Biochemist: Which surface of the target does the binder cover?

Structural biologist: A patch where a helix lies beside a β-strand, on a GPW/gp25 family protein from Cyanophyceae. The binder is a nanobody. The structures and binding effects are all computed, not measured, and may be mistaken.

Biochemist: The target sequence is MTGRKNLVQAVLNRLHTRQGELAELGHPDYGSRLHELMGELNSDRTRRLAELYLRQCLAQESRIAEVVEVSFEPPQRDLGLQTTLAAQVILRPVDELATIVLNVTLAL

The starting nanobody is QVQLQESGGGLVQPGGSLRLSCAASGTSLRFNINGWYRQAPGKERELVASIYNEDALIYAESVEGRFTISRDNVKNTLYLQMNSLKPEDTAMYYCRDDDTDSWGQGTQVTVSS

In silico complex, binder last:
């Protein structure tokens, strides 16, 4: 339980930090490239890049044994509000009997 | 004093649905981590689903896609929508608030053909 809570918080912190932001503190690779998708439409290309960047970011976390699945909700036909990307990530932590399912919303 | 009161359990056929509720007093659920646990006879209590914050909901793999956790911050109430119920979901279901280490008394869910 406590380990799962700590892992979830660490994953969320890493996803919400821009890669490179901590370079002056000696951590140039910490974070995600998800911010590079800002301004893009919720297209097939954007979703493929988002999955790549999600997987790259999560690979930095040694307590994750496997990223089992990354999936996205289909885009909606709202004007500017269609710049929201909704992802579901299924994780398998090291030394855990159950997986964790995260629902992550990214503003584009 | 924190109090958690579960309701909504019952007897249902396989494939059916139930919605569990957990009304809280003495703490504000929205600022805490809280969730649902279950214990079947002869087994250890296990996590079913938990809410960490607005962006993260945790589900045990065995219930993913079938159960949905949610929280009404105005009513200070935690919910578990259980769909496509299976006999293996039969258990006593408990609401827990992690930050105050508080548990409800539980509500029985029985799924039988």
């Amino acid at each position: 339980m406590t380990g799962r809570k700590n892992l979830v918080q660490a994953v969320l912190n890493r996803l919400h930090t821009r890669q490179g932001e901590l370079a002056e503190l000696g951590h140039p690779d910490y974070g995600s490239r998800l911010h590079e998708l800002m301004g893009e439409l919720n297209s097939d290309r954007t979703r493929r890049l988002a999955e790549l960047y999600l997987r790259q970011c999560l690979a930095q976390e040694s307590r994750i044994a496997e990223v089992v699945e990354v999936s996205f909700e289909p885009p909606q036909r709202d004007l500017g509000l269609q710049t929201t990307l909704a992802a579901q990530v299924i994780l398998r932590p090291v030394d855990e009997l159950a997986t964790i399912v995260l629902n992550v919303t990214l503003a584009l | 004093q924190v109090q958690l009161q579960e309701s909504g359990g019952g007897l249902v056929q396989p494939g059916g649905s139930l919605r569990l509720s957990c009304a809280a007093s003495g703490t504000s659920l929205r600022f805490n981590i809280n969730g649902w646990y279950r214990q079947a006879p002869g087994k250890e209590r296990e996590l079913v689903a938990s809410i960490y914050n607005e962006d993260a909901l945790i589900y045990a793999e065995s219930v993913e896609g079938r159960f949905t956790i949610s929280r009404d911050n105005v009513k200070n109430t935690l919910y578990l929508q259980m769909n496509s119920l299976k006999p293996e979901d039969t258990a006593m279901y408990y609401c827990r608030d992690d930050d105050t280490d508080s548990w409800g008394q539980g509500t029985q869910v029985t799924v039988s053909s």

Numbering runs sequentially along each chain, not by an antibody scheme. Where do they meet?

Structural biologist: Binder I33, in CDR1, rests against target K5. In CDR2, Y52 lies on the target helix, I58 touches V8 and I100, and Y59 meets V101 on the strand. Each candidate makes one change to the incumbent, the best design so far.

Biochemist: What does Y52K do?

Structural biologist: Predicted affinity falls. The tyrosine lies against target R4, K5 and V8 and hydrogen-bonds to the K5 backbone; with lysine, no reliable binding arrangement emerges. Losing the broad ring probably hurts, and a positive charge beside R4 and K5 may add repulsion.

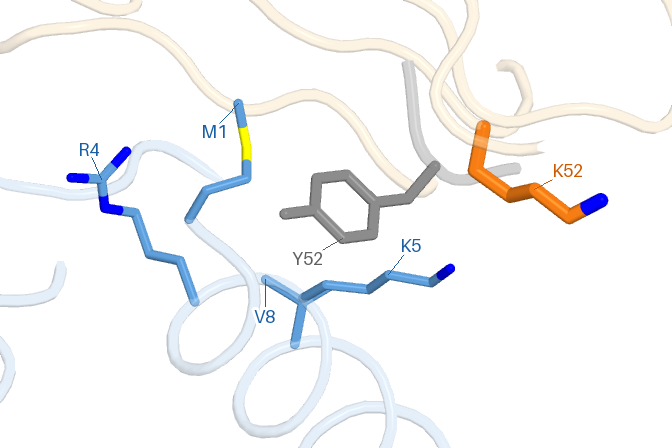
Y52K overlaid on the earlier design's pose near target M1, R4, K5 and V8, with the old side chain gray, the new one orange and target residues blue. Each close-up shows one of several predicted models, with close polar atoms joined by dashes; the text counts only contacts that most of the models share.

Biochemist: And D55G, also in CDR2?

Structural biologist: It is predicted to be harmless, with no real gain. The aspartate only grazes target H16 and N103. Glycine still brushes N103, and binder E54 now meets target L12. The side chain seems dispensable, and the starting design stays.

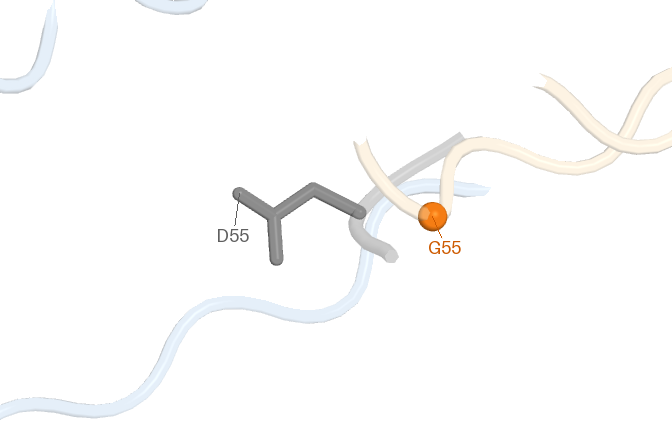
D55G, with the old binder overlaid on the new pose.

Biochemist: What about D98E, in CDR3?

Structural biologist: That candidate underperforms in silico. The aspartate makes only glancing contact with target M1, yet the longer glutamate leaves the binder's placement uncertain. The contacts don't explain why.

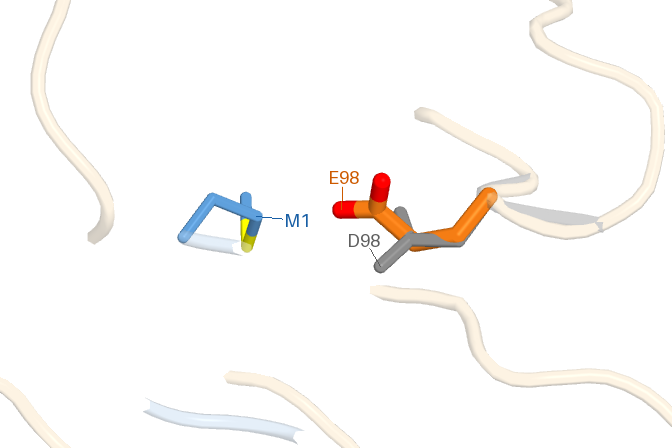
D98E overlaid on the earlier design's pose, near target M1.

Biochemist: How does I58V fare?

Structural biologist: Predicted affinity rises, and this becomes the incumbent. Isoleucine touches target V8 and I100, whereas valine sits against R4, which binder L47 now reaches too. Valine keeps the β-branching that suits a strand but is a carbon smaller, which may let CDR2 settle more comfortably.

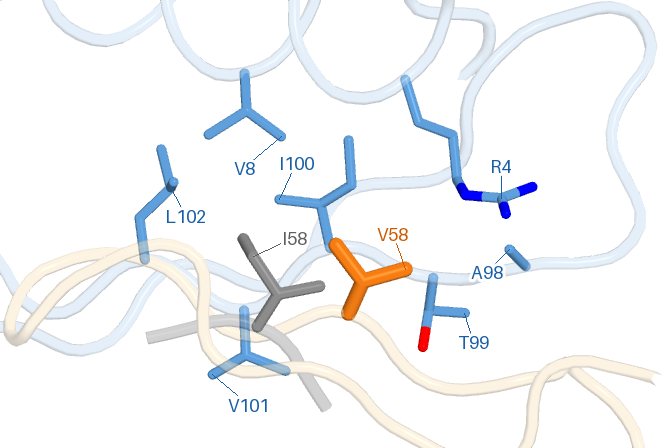
I58V among target R4, V8 and A98 through L102.

Biochemist: And R96V, in CDR3?

Structural biologist: It is a poorer predicted binder. The arginine just skims target M1 and valine has no lasting contact, but the whole binder shifts. In the incumbent, binder D55, L57 and Y59 form backbone hydrogen bonds with target N103, V101 and T99 respectively, like neighboring strands in a sheet. Those give way: L57 pairs with N103 instead, while A56 meets target L12 and V58 meets V8. This slip may be the cost, though its cause is unclear.

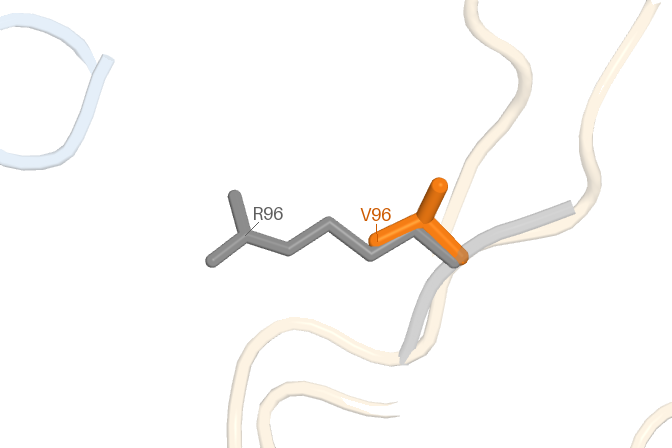
R96V, with the old binder overlaid on the new pose.

Biochemist: What happens with Y52T?

Structural biologist: Predicted affinity falls sharply. The tyrosine's contacts with target R4, K5 and V8 give way to no dependable docking. Threonine keeps a hydroxyl but is probably too short to cover that stretch of helix. It is also uncharged, so repulsion cannot be the whole story at this position.

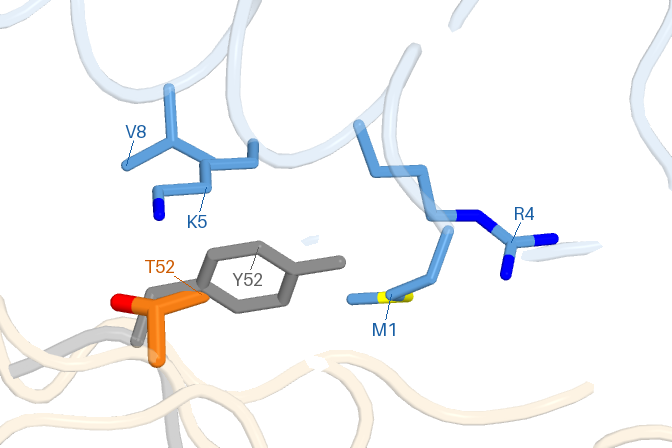
Y52T beside target M1, R4, K5 and V8.

Biochemist: What about Y59P?

Structural biologist: It is predicted to be very harmful. Y59 makes a backbone hydrogen bond with target T99 and lays its ring on V101; with proline, the complex has no convincing arrangement. Proline lacks both the aromatic ring and the backbone NH, so it likely spoils packing and strand pairing together.

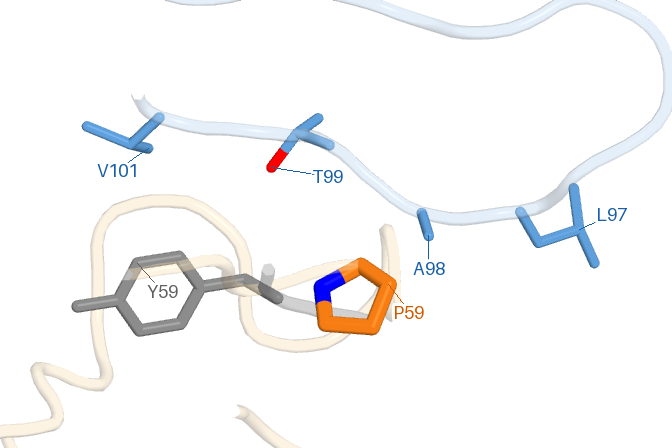
Y59P overlaid on the earlier design's pose, near target L97, A98, T99 and V101.

Biochemist: And Y59S?

Structural biologist: This underperforms the incumbent in silico, though less severely. Serine's backbone bonds to target V101 instead of T99, and the ring's packing is gone. Binder A56 picks up target L12 and V58 picks up I100, but framework residues E61 and E64 lose target L97 and T99. An ordinary backbone evidently permits pairing, while the ring may help hold the strands in register.

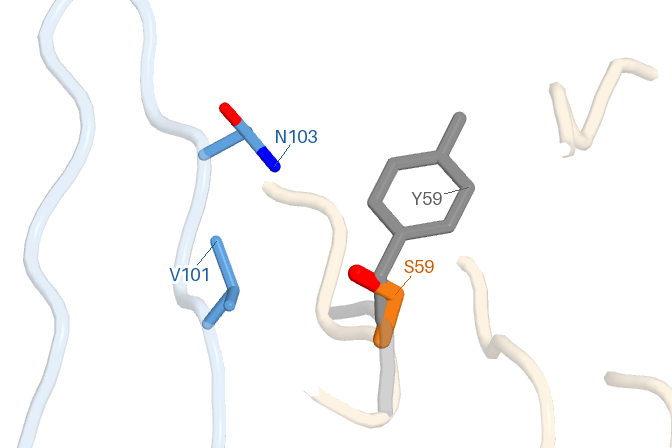
Y59S, with the old binder overlaid on the new pose, near target V101 and N103.

Biochemist: What does N53T do in CDR2?

Structural biologist: It gives a better predicted binder, the new incumbent, now carrying I58V and N53T. Asparagine and threonine both merely brush target L12, so the contacts offer no explanation. Threonine might favor a useful loop shape.

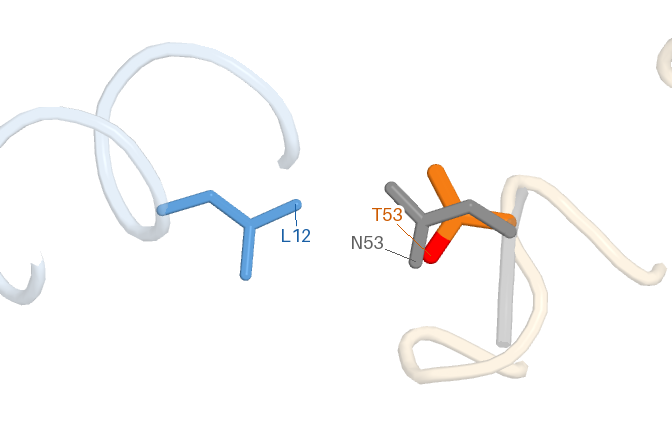
N53T beside target L12.

Biochemist: And V58I, restoring the original residue?

Structural biologist: Predicted affinity falls a long way. Isoleucine keeps valine's contact with target R4 and adds I100, so more contact need not be better. Crowding against the target strand is plausible, and agrees with the earlier comparison of these residues, but the contacts don't account for so large a drop.

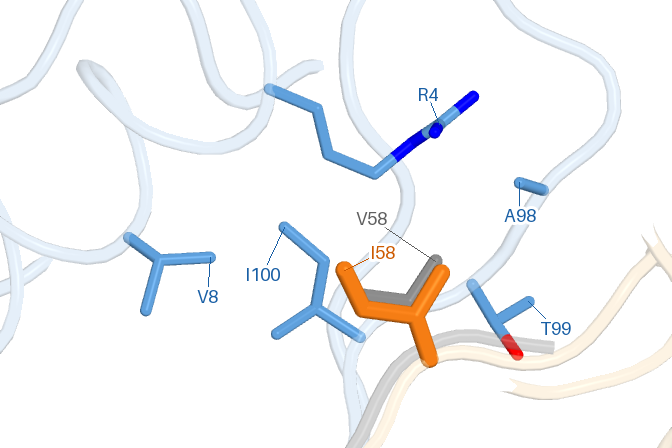
V58I among target R4, V8, A98, T99 and I100.

Biochemist: How about L57F, next door?

Structural biologist: It outperforms the incumbent in silico and takes its place, keeping both earlier changes. Leucine offers a backbone hydrogen bond to target V101. Phenylalanine preserves it and also presses against that valine, probably burying more hydrophobic surface without disturbing the pairing.

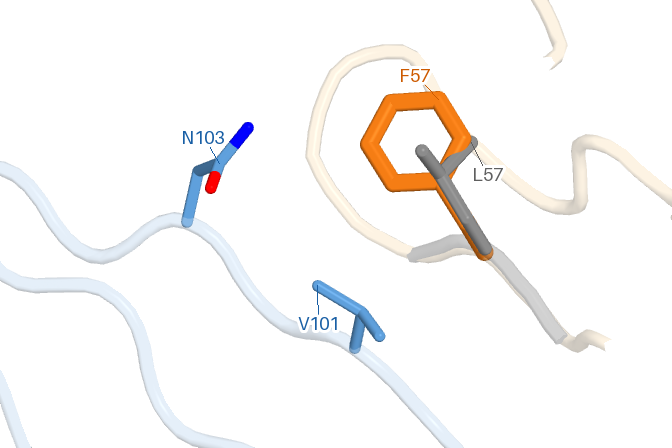
L57F beside target V101 and N103.

Biochemist: What comes of D55E?

Structural biologist: Predicted affinity holds about steady, so the incumbent stays. Both residues bond to target N103 through the backbone. Glutamate trades aspartate's packing on N103 for a hydrogen bond to H16. The two may cancel, and an exposed hydrogen bond often gains little because water competes for it.

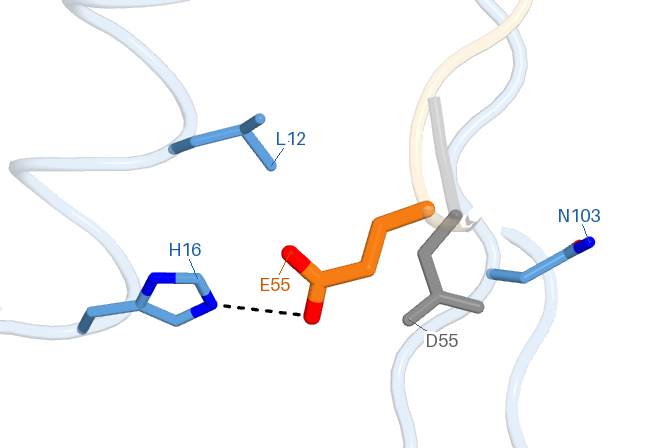
D55E near target L12, H16 and N103.

Biochemist: And E54P, in the same loop?

Structural biologist: It is predicted to be harmless but no improvement, and is not kept. Glutamate and proline alike hardly reach target N103. This position lies outside the paired stretch, which may be why it tolerates proline.

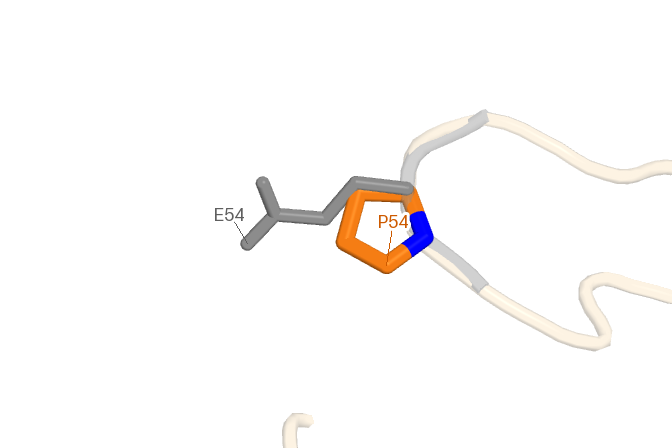
Close-up of E54P.

Biochemist: What about V58P?

Structural biologist: That is a much poorer predicted binder. Valine rests on target R4, while the proline candidate finds no trustworthy placement. Position 58 sits between binder F57 and Y59, both bonded to the target strand, so proline probably distorts the backbone they depend on.

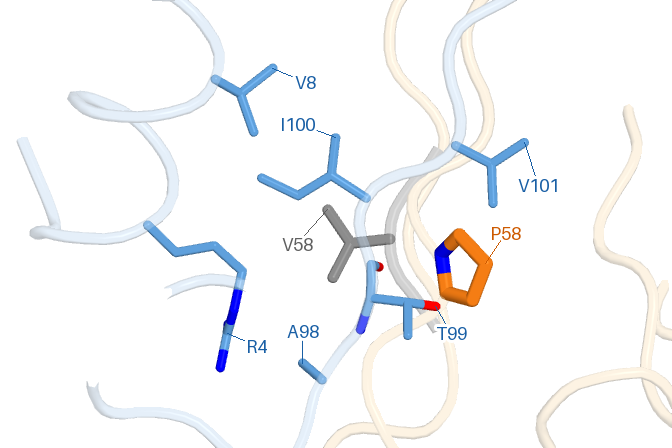
V58P overlaid on the earlier design's pose, near target R4, V8 and A98 through V101.

Biochemist: How does Y52N do?

Structural biologist: It underperforms badly in silico. Where tyrosine spans target R4, K5 and V8, asparagine leaves the docking unresolved. Like lysine and threonine, it lacks a broad, flat face, which is likely what this part of the helix needs.

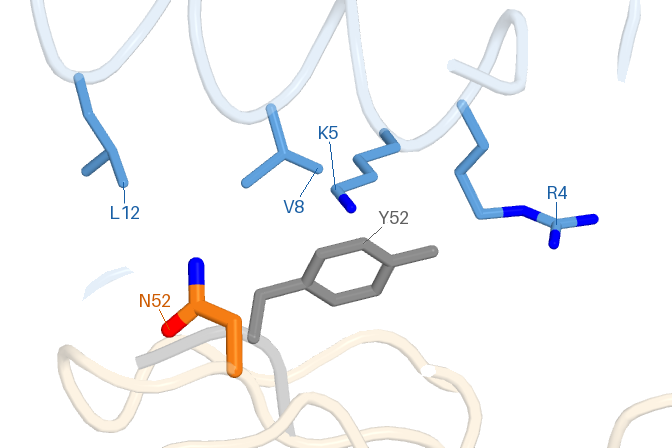
Y52N overlaid on the earlier design's pose, near target R4, K5, V8 and L12.

Biochemist: And A56V, in CDR2?

Structural biologist: Predicted affinity is essentially unchanged, and alanine stays. It touches target L12, and valine extends that to V8 and L102, but binder F57 loses its packing on V101. The gain in one place may be paid for in the other.

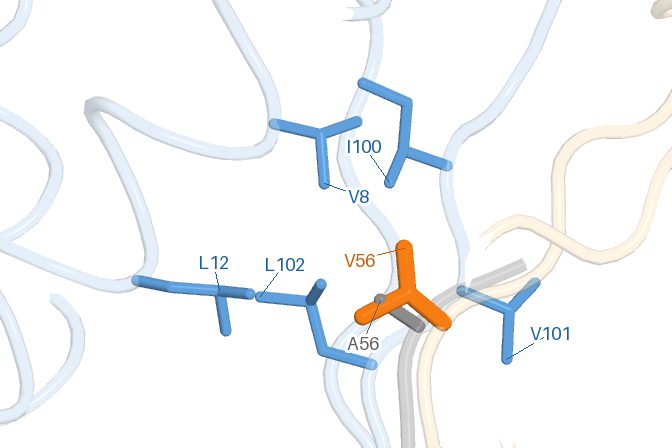
A56V among target V8, L12, I100, V101 and L102.

Biochemist: Which design comes out best overall?

Structural biologist: The one carrying N53T, L57F and I58V. It is a far better predicted binder than the start, with a confidently modelled interface.

Its sequence is QVQLQESGGGLVQPGGSLRLSCAASGTSLRFNINGWYRQAPGKERELVASIYTEDAFVYAESVEGRFTISRDNVKNTLYLQMNSLKPEDTAMYYCRDDDTDSWGQGTQVTVSS

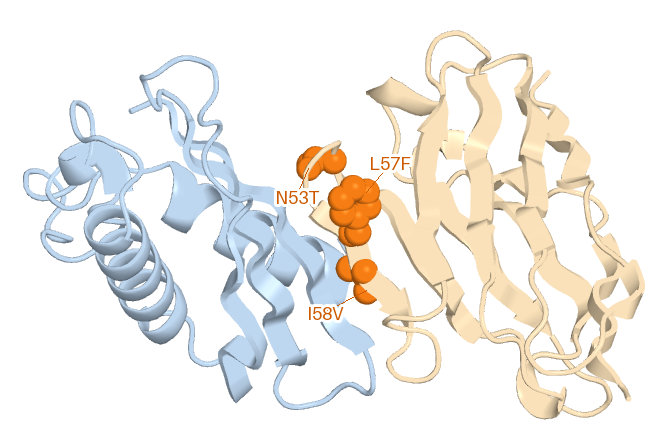
The whole final complex, with the target pale blue, the binder pale orange and side chains that differ from the start as orange spheres.

Biochemist: So what does this target want from a binder?

Structural biologist: The predictions favor a binder that pairs with its strand while covering the adjacent helix. The backbones of binder D55, F57, Y59 and E61 bond to target N103, V101, T99 and L97 respectively. Aromatic rings at binder 57 and 59 pack on target V101, and E64 leans on T99. On the helix, the favored residues are tyrosine at 52, across target R4, K5 and V8, and a compact valine at 58, against R4. Binder I33 contacts K5 too, though it goes untested.

Threonine is preferred to asparagine at binder 53, while 54, 55 and 56 accept the substitutions tried without benefit. The predictions argue against replacing the ring at 52 or 59 with a small or polar side chain, against isoleucine at 58, and against proline at 58 or 59. They also favor keeping binder R96 and D98, however little those touch the target.